# Editing a helical minibinder against a C-type lectin domain

A phenylalanine, sitting on a strand just after a loop proline, is the landmark of this site on a C-type lectin domain-containing protein from placental mammals. Nearby loops supply a tyrosine, threonines and charged side chains. Facing them is an 81-residue helical minibinder. Every structure here is computed rather than measured, as is each verdict on whether binding rises, falls or holds.

Target: IFTVFVQLLVRRRELDSHVLHVPCLKGWIGFGSKCFYFSEDTRNWTFSQTFCTSLEAVLAQFETKDELNFLIRYKGPFDHWIGLHRESSHHVWQWTDNSKYNASFAITGDATCGYLNDLGVSSARSYTDRKWICSKQIMSPCP

Starting binder: PPPLSAAELRRRRLIALRRSLGRQKDRILFEVYDKFEEENARGVPLTPARKREEREAKREVRREARRIMKEAERVERLIRQ

Co-folded model of the target and the binder:
């Protein structure tokens, strides 16, 4: 785990010239226009949402495959909750702000809360325990 | 191509074990929670005795789920060695 963090920090520095940056708070990791917080604890989906909201953030929201690939790589080996949910397997997915999910990647499984595994986005029942990711939007520096 | 070393085979088995433990944790929680959700959907009466049974079953399975995930963490530490 420690070696993975160091390798990711070194890789981030190699990419600095290609990414617009605004500083993230201590303990948050920047990628593109967002800052991400990766929990060390494990909790159910509802607790995780409340935790992110208490930090004026949301359970992770992302729009691009590059963001998704970064999150999957950076999170390490354990599942992490993200900000996707639906009322039932027959309903469309929504982000925690209730905007409709429009991304082009598939969400596997037949449950109601979204999480990341090693392969992509999957779903599980809200009462199962996972680590979680919060996100906040940041302003890019002037183009 | 050369066969995998014994160390590489052990590492792959440990990764598979860690993943299997995660699935087992979800499975045992689902079996207990789904049982009570299904009974509620069918209209099984919610007596005080049935409420107590549900609380006890959920508490027990959550303890077991925590034990499974602690084992998964131990397995991950072995993978990283």
């Amino acid at each position: 785990i420690f070696t993975v963090f160091v390798q990711l920090l070194v890789r981030r520095r190699e990419l600095d010239s290609h990414v617009l940056h605004v500083p993230c708070l201590k303990g948050w990791i920047g990628f593109g226009s967002k800052c991400f917080y990766f929990s060390e604890d494990t909790r159910n989906w509802t607790f995780s949402q409340t935790f992110c909201t208490s930090l004026e953030a949301v359970l992770a929201q992302f729009e691009t495959k590059d963001e998704l690939n970064f999150l999957i790589r950076y999170k390490g080996p354990f599942d992490h909750w993200i900000g996707l949910h639906r009322e039932s397997s027959h309903h469309v997915w929504q982000w925690t702000d209730n905007s409709k999910y429009n991304a082009s990647f598939a969400i596997t499984g037949d449950a109601t809360c979204g999480y990341l595994n090693d392969l992509g986005v999957s779903s599980a029942r809200s009462y199962t325990d996972r680590k979680w990711i919060c996100s906040k939007q940041i302003m890019s520096p002037c183009p | 191509p050369p066969p995998l070393s014994a160390a590489e085979l052990r590492r792959r088995r440990l990764i598979a074990l860690r993943r299997s433990l995660g699935r087992q944790k979800d499975r045992i929680l689902f079996e207990v929670y789904d049982k009570f959700e299904e009974e509620n959907a069918r209209g099984v009466p919610l007596t005080p005795a049935r409420k107590r049974e549900e609380r006890e079953a959920k508490r027990e399975v959550r303890r077991e789920a925590r034990r499974i995930m602690k084992e998964a963490e131990r397995v991950e530490r072995l993978i990283r060695q």

Each mutant carries one edit to the binder and is compared with the parent, the best design so far.

## 1. Phe30Ser

Phe30, on the binder's first helix, rests against the target's Arg125. In the Phe30Ser mutant, the predicted interaction with the target is preserved, and the parent stays.

Serine touches the target's Arg125 and Tyr127, while binder Asp34 gains a salt bridge to the former and a hydrogen bond to the latter. The aromatic ring seems dispensable.

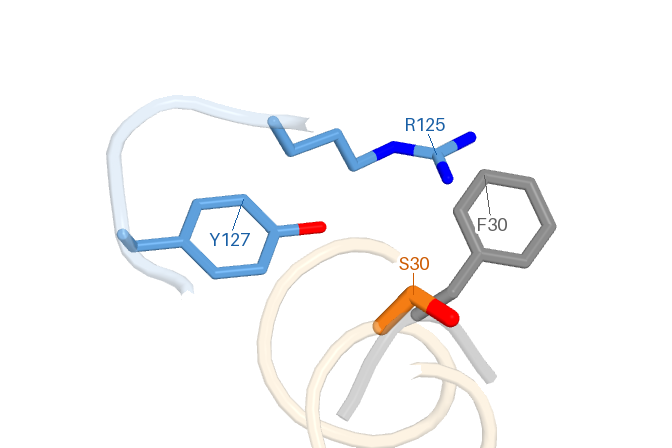
Phe30Ser beside target Arg125 and Tyr127, with the old side chain gray, the new one orange and target residues blue. Dashes in these pictures mark polar contacts in a single prediction; some don't hold up in repeat predictions, and the text doesn't count them.

## 2. Glu76Leu

Glu76, on the binder's second helix, lies against the target's Pro77 and Phe78. After Glu76Leu, the binder is predicted to bind far more loosely, so the edit is dropped.

No reliable pose emerges. Leucine looks like a natural partner for these nonpolar rings, but the glutamate's charge or polarity may matter more.

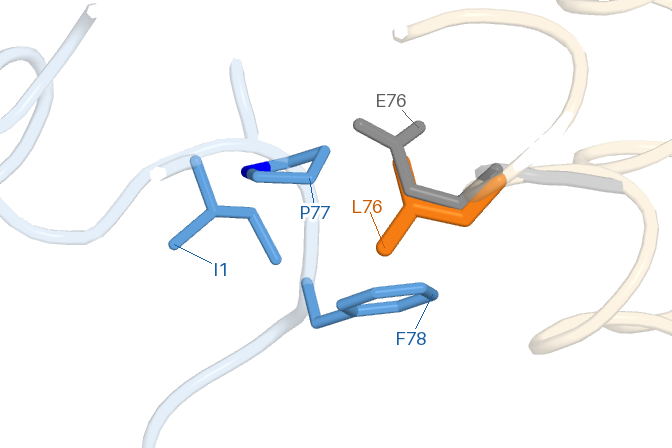
Glu76Leu overlaid on the parent's pose, near target Pro77 and Phe78.

## 3. Asp26Gln

Asp26, on the binder's first helix, contacts the target's Thr128 and forms a salt bridge with its Arg130. The Asp26Gln mutant performs far worse than the parent in the predictions and is discarded.

Its placement on the target is uncertain. Glutamine is longer and neutral, so losing the charge pair is a plausible cause.

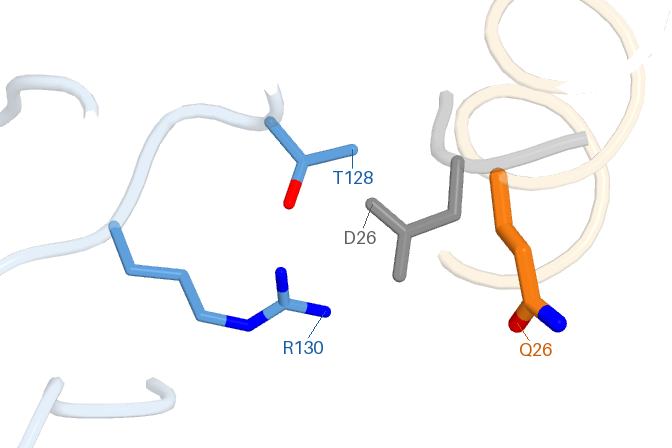
Asp26Gln overlaid on the parent's pose, beside target Thr128 and Arg130.

## 4. Arg11Tyr

Arg11, early in the binder's first helix, has no lasting contact with the target. The Arg11Tyr mutant's modelled grip is tighter than before, and it becomes the parent.

Tyrosine only grazes the target's Pro77, but the binder shifts. Its Ile15 now meets Pro77 and Phe78, its Arg18 approaches the target's like-charged Lys131, and its Leu29 leaves target Thr128. The benefit may come from this repositioning more than from the tyrosine's own contact.

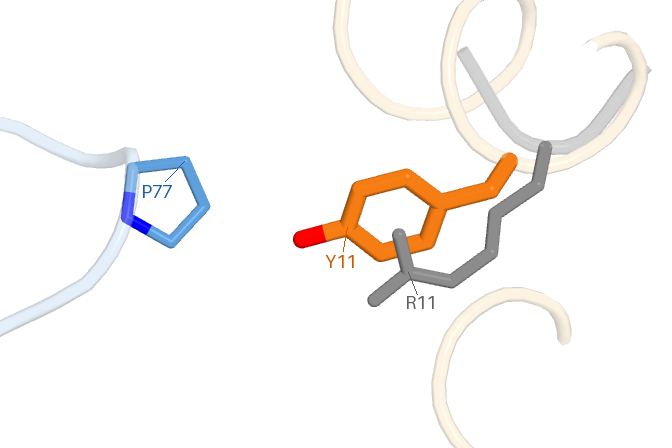
Arg11Tyr near target Pro77, with the old binder overlaid on the new pose.

## 5. Lys25Glu

In the new parent, Lys25 on the first helix lies against the target's Asp129 and forms a salt bridge with it. Where Lys25Glu is made, predicted affinity falls steeply, so lysine stays.

The mutant finds no dependable pose. Reversing the charge would put two carboxylates close together, and they probably repel.

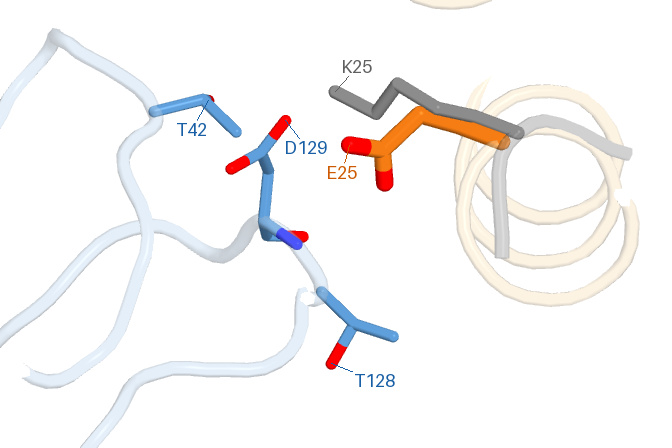
Lys25Glu overlaid on the parent's pose, near target Thr42, Thr128 and Asp129.

## 6. Phe30Asp

The binder's Phe30 still leans on the target's Arg125. Incorporating Phe30Asp is expected to reduce affinity greatly, and the parent is retained.

Aspartate hydrogen-bonds to the target's Tyr127 but forms no salt bridge with Arg125, and binder Lys25 loses its bridge to target Asp129. Since neutral serine is tolerated here, the likely cost is stripping water from a charge that finds no partner.

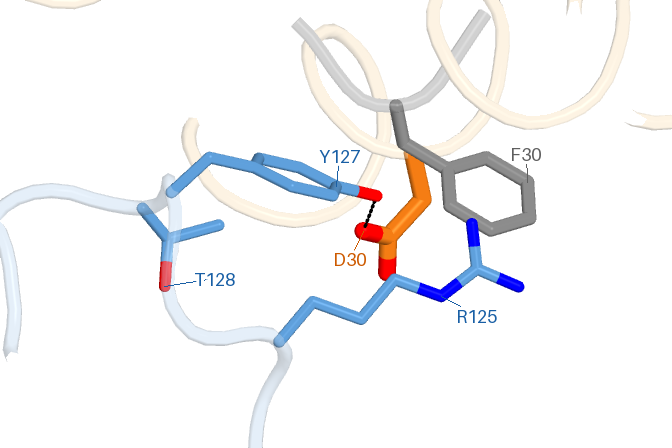
Phe30Asp beside target Arg125, Tyr127 and Thr128.

## 7. Asp26His

This edit puts histidine in place of the binder's Asp26, which touches target Thr128 and pairs with Arg130. In the Asp26His mutant, the computed interaction is greatly weakened, and the edit is rejected.

No convincing pose results. A bulky, mostly neutral ring probably cannot replace a carboxylate opposite arginine.

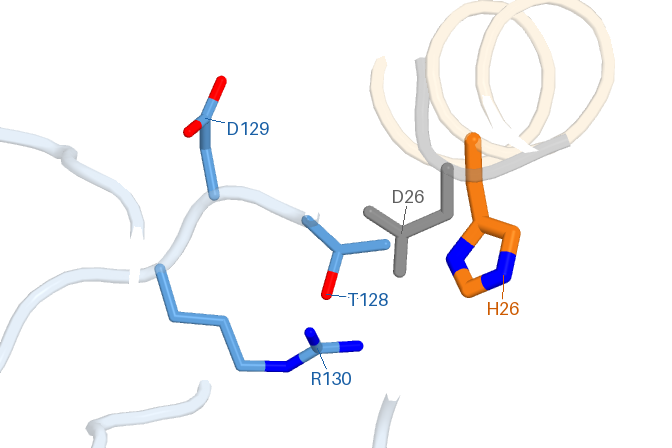
Asp26His overlaid on the parent's pose, near target Thr128, Asp129 and Arg130.

## 8. Glu76Val

In this parent, Glu76 contacts the target's Phe78 and also forms a salt bridge with its Lys131. After Glu76Val, the binder is expected to bind much more loosely, so glutamate remains.

Valine sits against the target's Pro77 and Phe78, but the bridge is gone and the pose moves, taking binder Ile15 off Phe78. As with leucine, nonpolar surface seems a poor substitute for the acid.

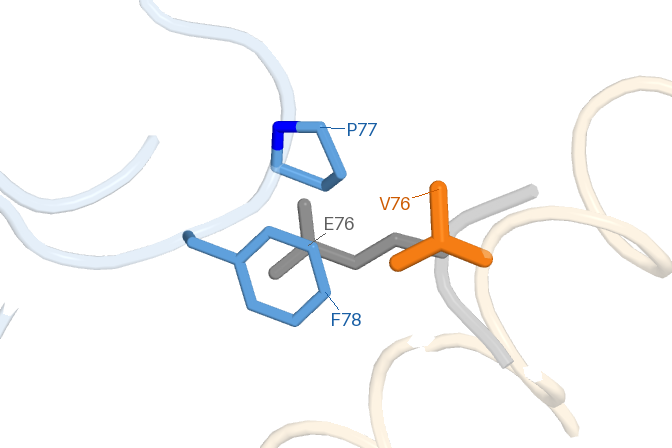
Glu76Val beside target Pro77 and Phe78, with the old binder overlaid on the new pose.

## 9. Phe30Ile

Isoleucine now replaces the binder's Phe30, the ring resting on target Arg125. The Phe30Ile mutant is predicted to outperform the parent and takes its place.

Isoleucine contacts both Arg125 and Tyr127 on the target, although binder Glu37 loses its salt bridge to Arg125. A compact hydrophobic side chain may fit here better than a ring, while offering more surface than serine and avoiding aspartate's charge.

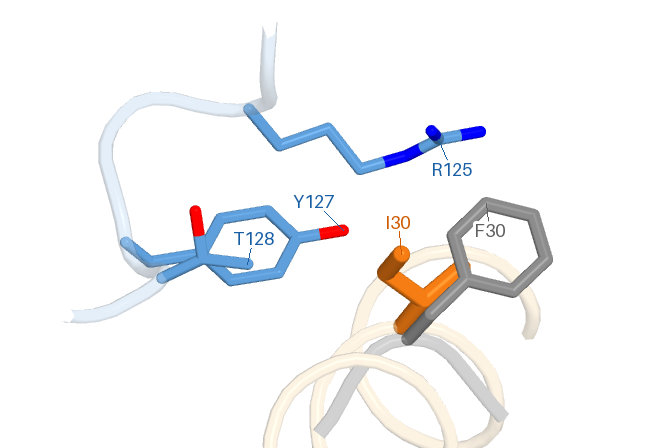
Phe30Ile beside target Arg125, Tyr127 and Thr128.

## 10. Ile15Val

Ile15, on the binder's first helix, nestles against the target's Pro77 and Phe78. The Ile15Val mutant's predicted grip is about as tight as before, and the parent is unchanged.

Valine still reaches both rings, suggesting that isoleucine's extra carbon adds little.

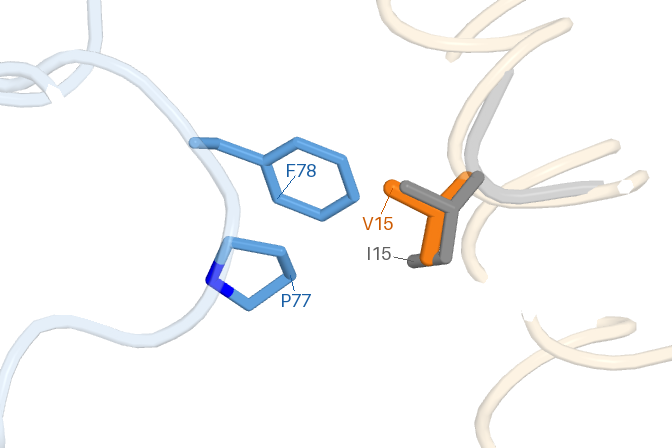
Ile15Val against target Pro77 and Phe78.

## 11. Asp26Ile

The binder's Asp26 keeps its contacts with target Thr128 and Arg130 in this parent. Where Asp26Ile is made, computed affinity drops sharply, and the mutant is set aside.

Its pose is unresolved. A hydrocarbon side chain presumably leaves the arginine without a partner for its charge.

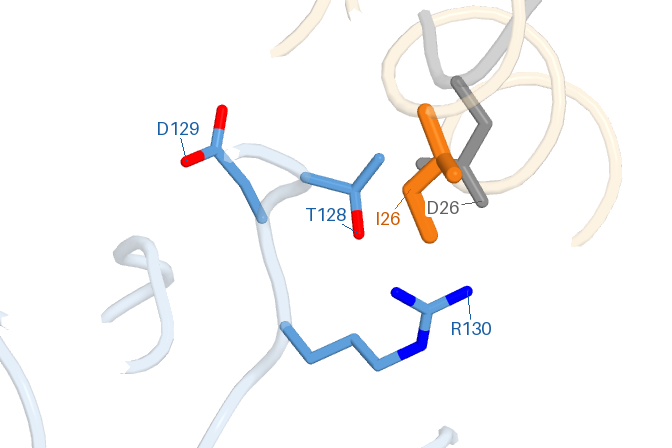
Asp26Ile overlaid on the parent's pose, near target Thr128, Asp129 and Arg130.

## 12. Asp26His

Histidine again replaces Asp26, the partner of target Thr128 and Arg130, this time in a binder carrying Ile30. Incorporating Asp26His is predicted to cut affinity severely, so aspartate stays.

Again there is no trustworthy pose. The isoleucine one helical turn away apparently cannot make up for the missing salt bridge.

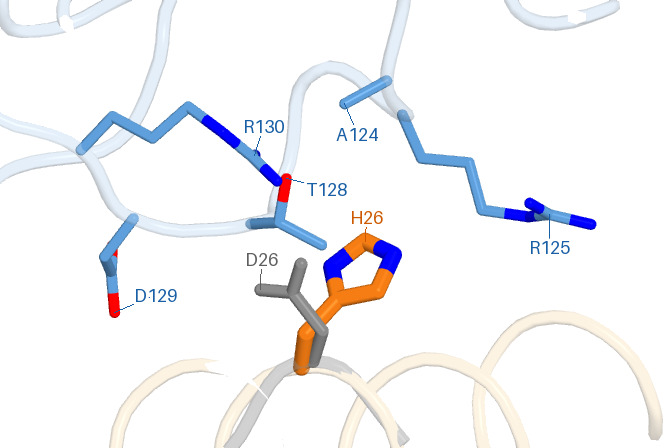
Asp26His overlaid on the parent's pose, with target Arg125, Thr128, Asp129 and Arg130 nearby.

## 13. Arg18Val

Arg18, on the binder's first helix, lies against the target's Phe78 and close to its positively charged Lys131. In the Arg18Val mutant, the modelled interaction is weakened, and the edit is not kept.

Valine touches the target's Pro77 and Phe78, but the binder shifts: its Ile15 leaves Phe78, and its Arg19 loses a hydrogen bond to the backbone of Pro77. These losses may outweigh any relief from charge repulsion.

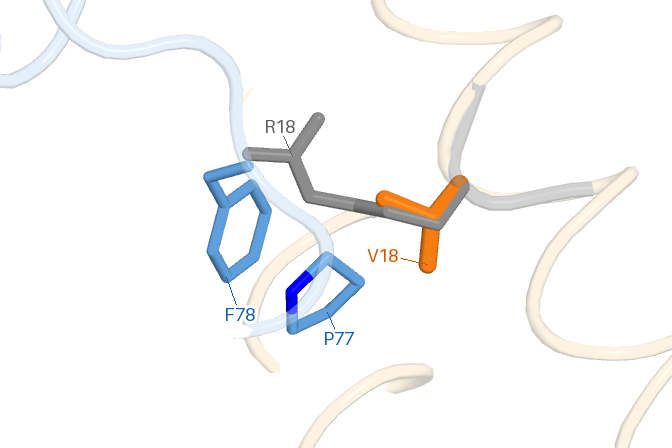
Arg18Val beside target Pro77 and Phe78, with the old binder overlaid on the new pose.

## 14. Glu76Ile

The binder's Glu76 still touches target Phe78 and bridges to Lys131. After Glu76Ile, predicted binding is far looser, and the parent stands.

Isoleucine meets the target's Pro77 and Phe78, yet in the shifted pose binder Ile15 loses both, and binder Arg18 comes off Phe78. Together with leucine and valine, this suggests that glutamate helps set how the binder sits on the patch.

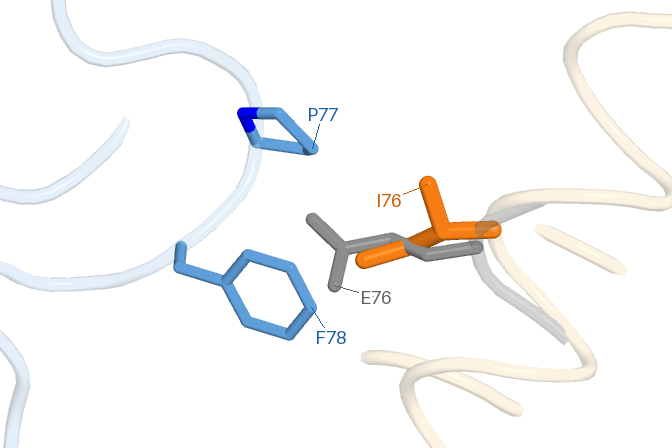
Glu76Ile beside target Pro77 and Phe78, with the old binder overlaid on the new pose.

## 15. Glu37Asp

Glu37, farther along the binder's first helix, only brushes the target's Tyr127. The Glu37Asp mutant performs on par with the parent in the predictions and is not adopted.

The shorter acid makes no persistent contact. There was probably little to lose at this edge of the interface.

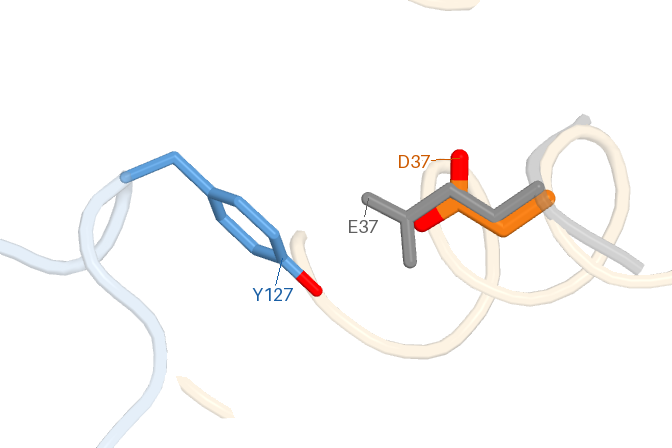
Glu37Asp near target Tyr127.

## 16. Asp26Gln

Glutamine is tried at binder position 26 again, now alongside Tyr11 and Ile30, replacing the aspartate that meets target Thr128 and Arg130. The Asp26Gln mutant's computed grip is far looser than before, and it is discarded.

No clear pose forms. Every replacement tried here removes the negative charge, which points to the salt bridge, though aspartate's small size may also count.

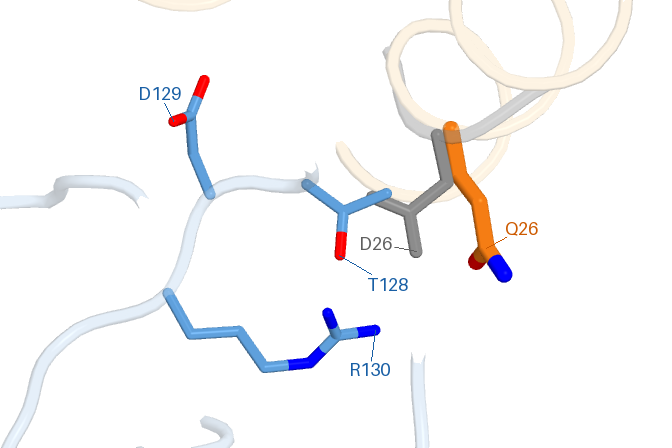
Asp26Gln overlaid on the parent's pose, near target Thr128, Asp129 and Arg130.

## 17. Lys25Ser

The binder's Lys25 remains in contact with the target's Asp129, forming a salt bridge. Where Lys25Ser is made, predicted affinity climbs, and this mutant becomes the parent.

Serine hardly reaches Asp129, and binder Ile30 loses target Tyr127. However, binder Leu29 regains target Thr128, and Arg66 on the second helix gains a salt bridge to target Asp41 and a hydrogen bond to the backbone of Thr42. A small neutral residue may let these contacts form without the repulsion expected of glutamate.

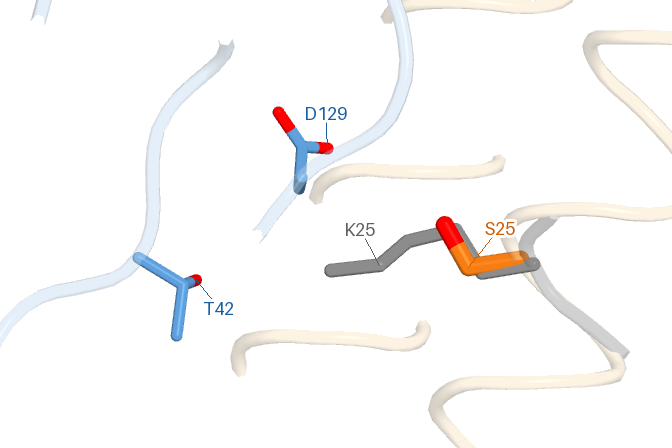
Lys25Ser near target Thr42 and Asp129.

## 18. Ile79Met

Ile79, near the end of the binder's second helix, just skims the target's Phe78. Incorporating Ile79Met is expected to leave affinity about the same, so the parent is kept.

The longer methionine does settle against Phe78, and the contacts do not explain why this brings no clear gain.

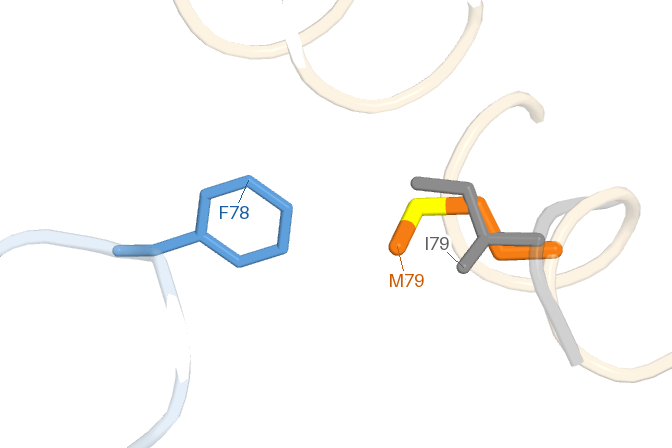
Ile79Met beside target Phe78.

## What this target wants from a binder

The best design carries Arg11Tyr, Lys25Ser and Phe30Ile. It is predicted to bind far better than the starting binder, with a confidently modelled interface.

Final binder: PPPLSAAELRYRRLIALRRSLGRQSDRILIEVYDKFEEENARGVPLTPARKREEREAKREVRREARRIMKEAERVERLIRQ

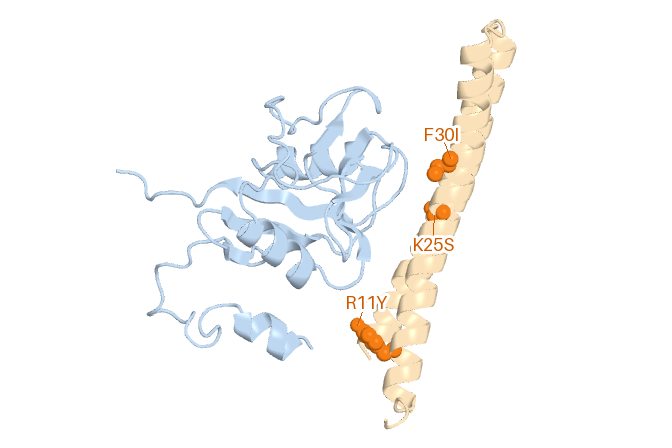
The final complex, with the target pale blue, the binder pale orange and the side chains that differ from the start as orange spheres.

The predictions favor keeping two binder acids: Asp26 opposite the target's Arg130, and Glu76 beside its Phe78 and Lys131. They also favor covering the target's Pro77 and Phe78 patch with isoleucine or valine at binder position 15 and the long Arg18, with Tyr11 at the margin.

Against the target's Arg125, they favor a branched hydrophobic residue at binder position 30, and near its Asp129, a small neutral one at position 25. Other modelled contacts are untested by edits: binder Arg19 pairs with target Asp118, Asp34 with target Arg125 and Arg66 with target Asp41, while binder Leu29 and Tyr33 rest on target Tyr127. Binder positions 37 and 79 tolerate conservative changes.

The predictions argue against acids at binder positions 25 and 30, removing the charge at 26, shortening 18 to valine, and placing an aliphatic side chain at 76, however inviting the neighbouring rings look.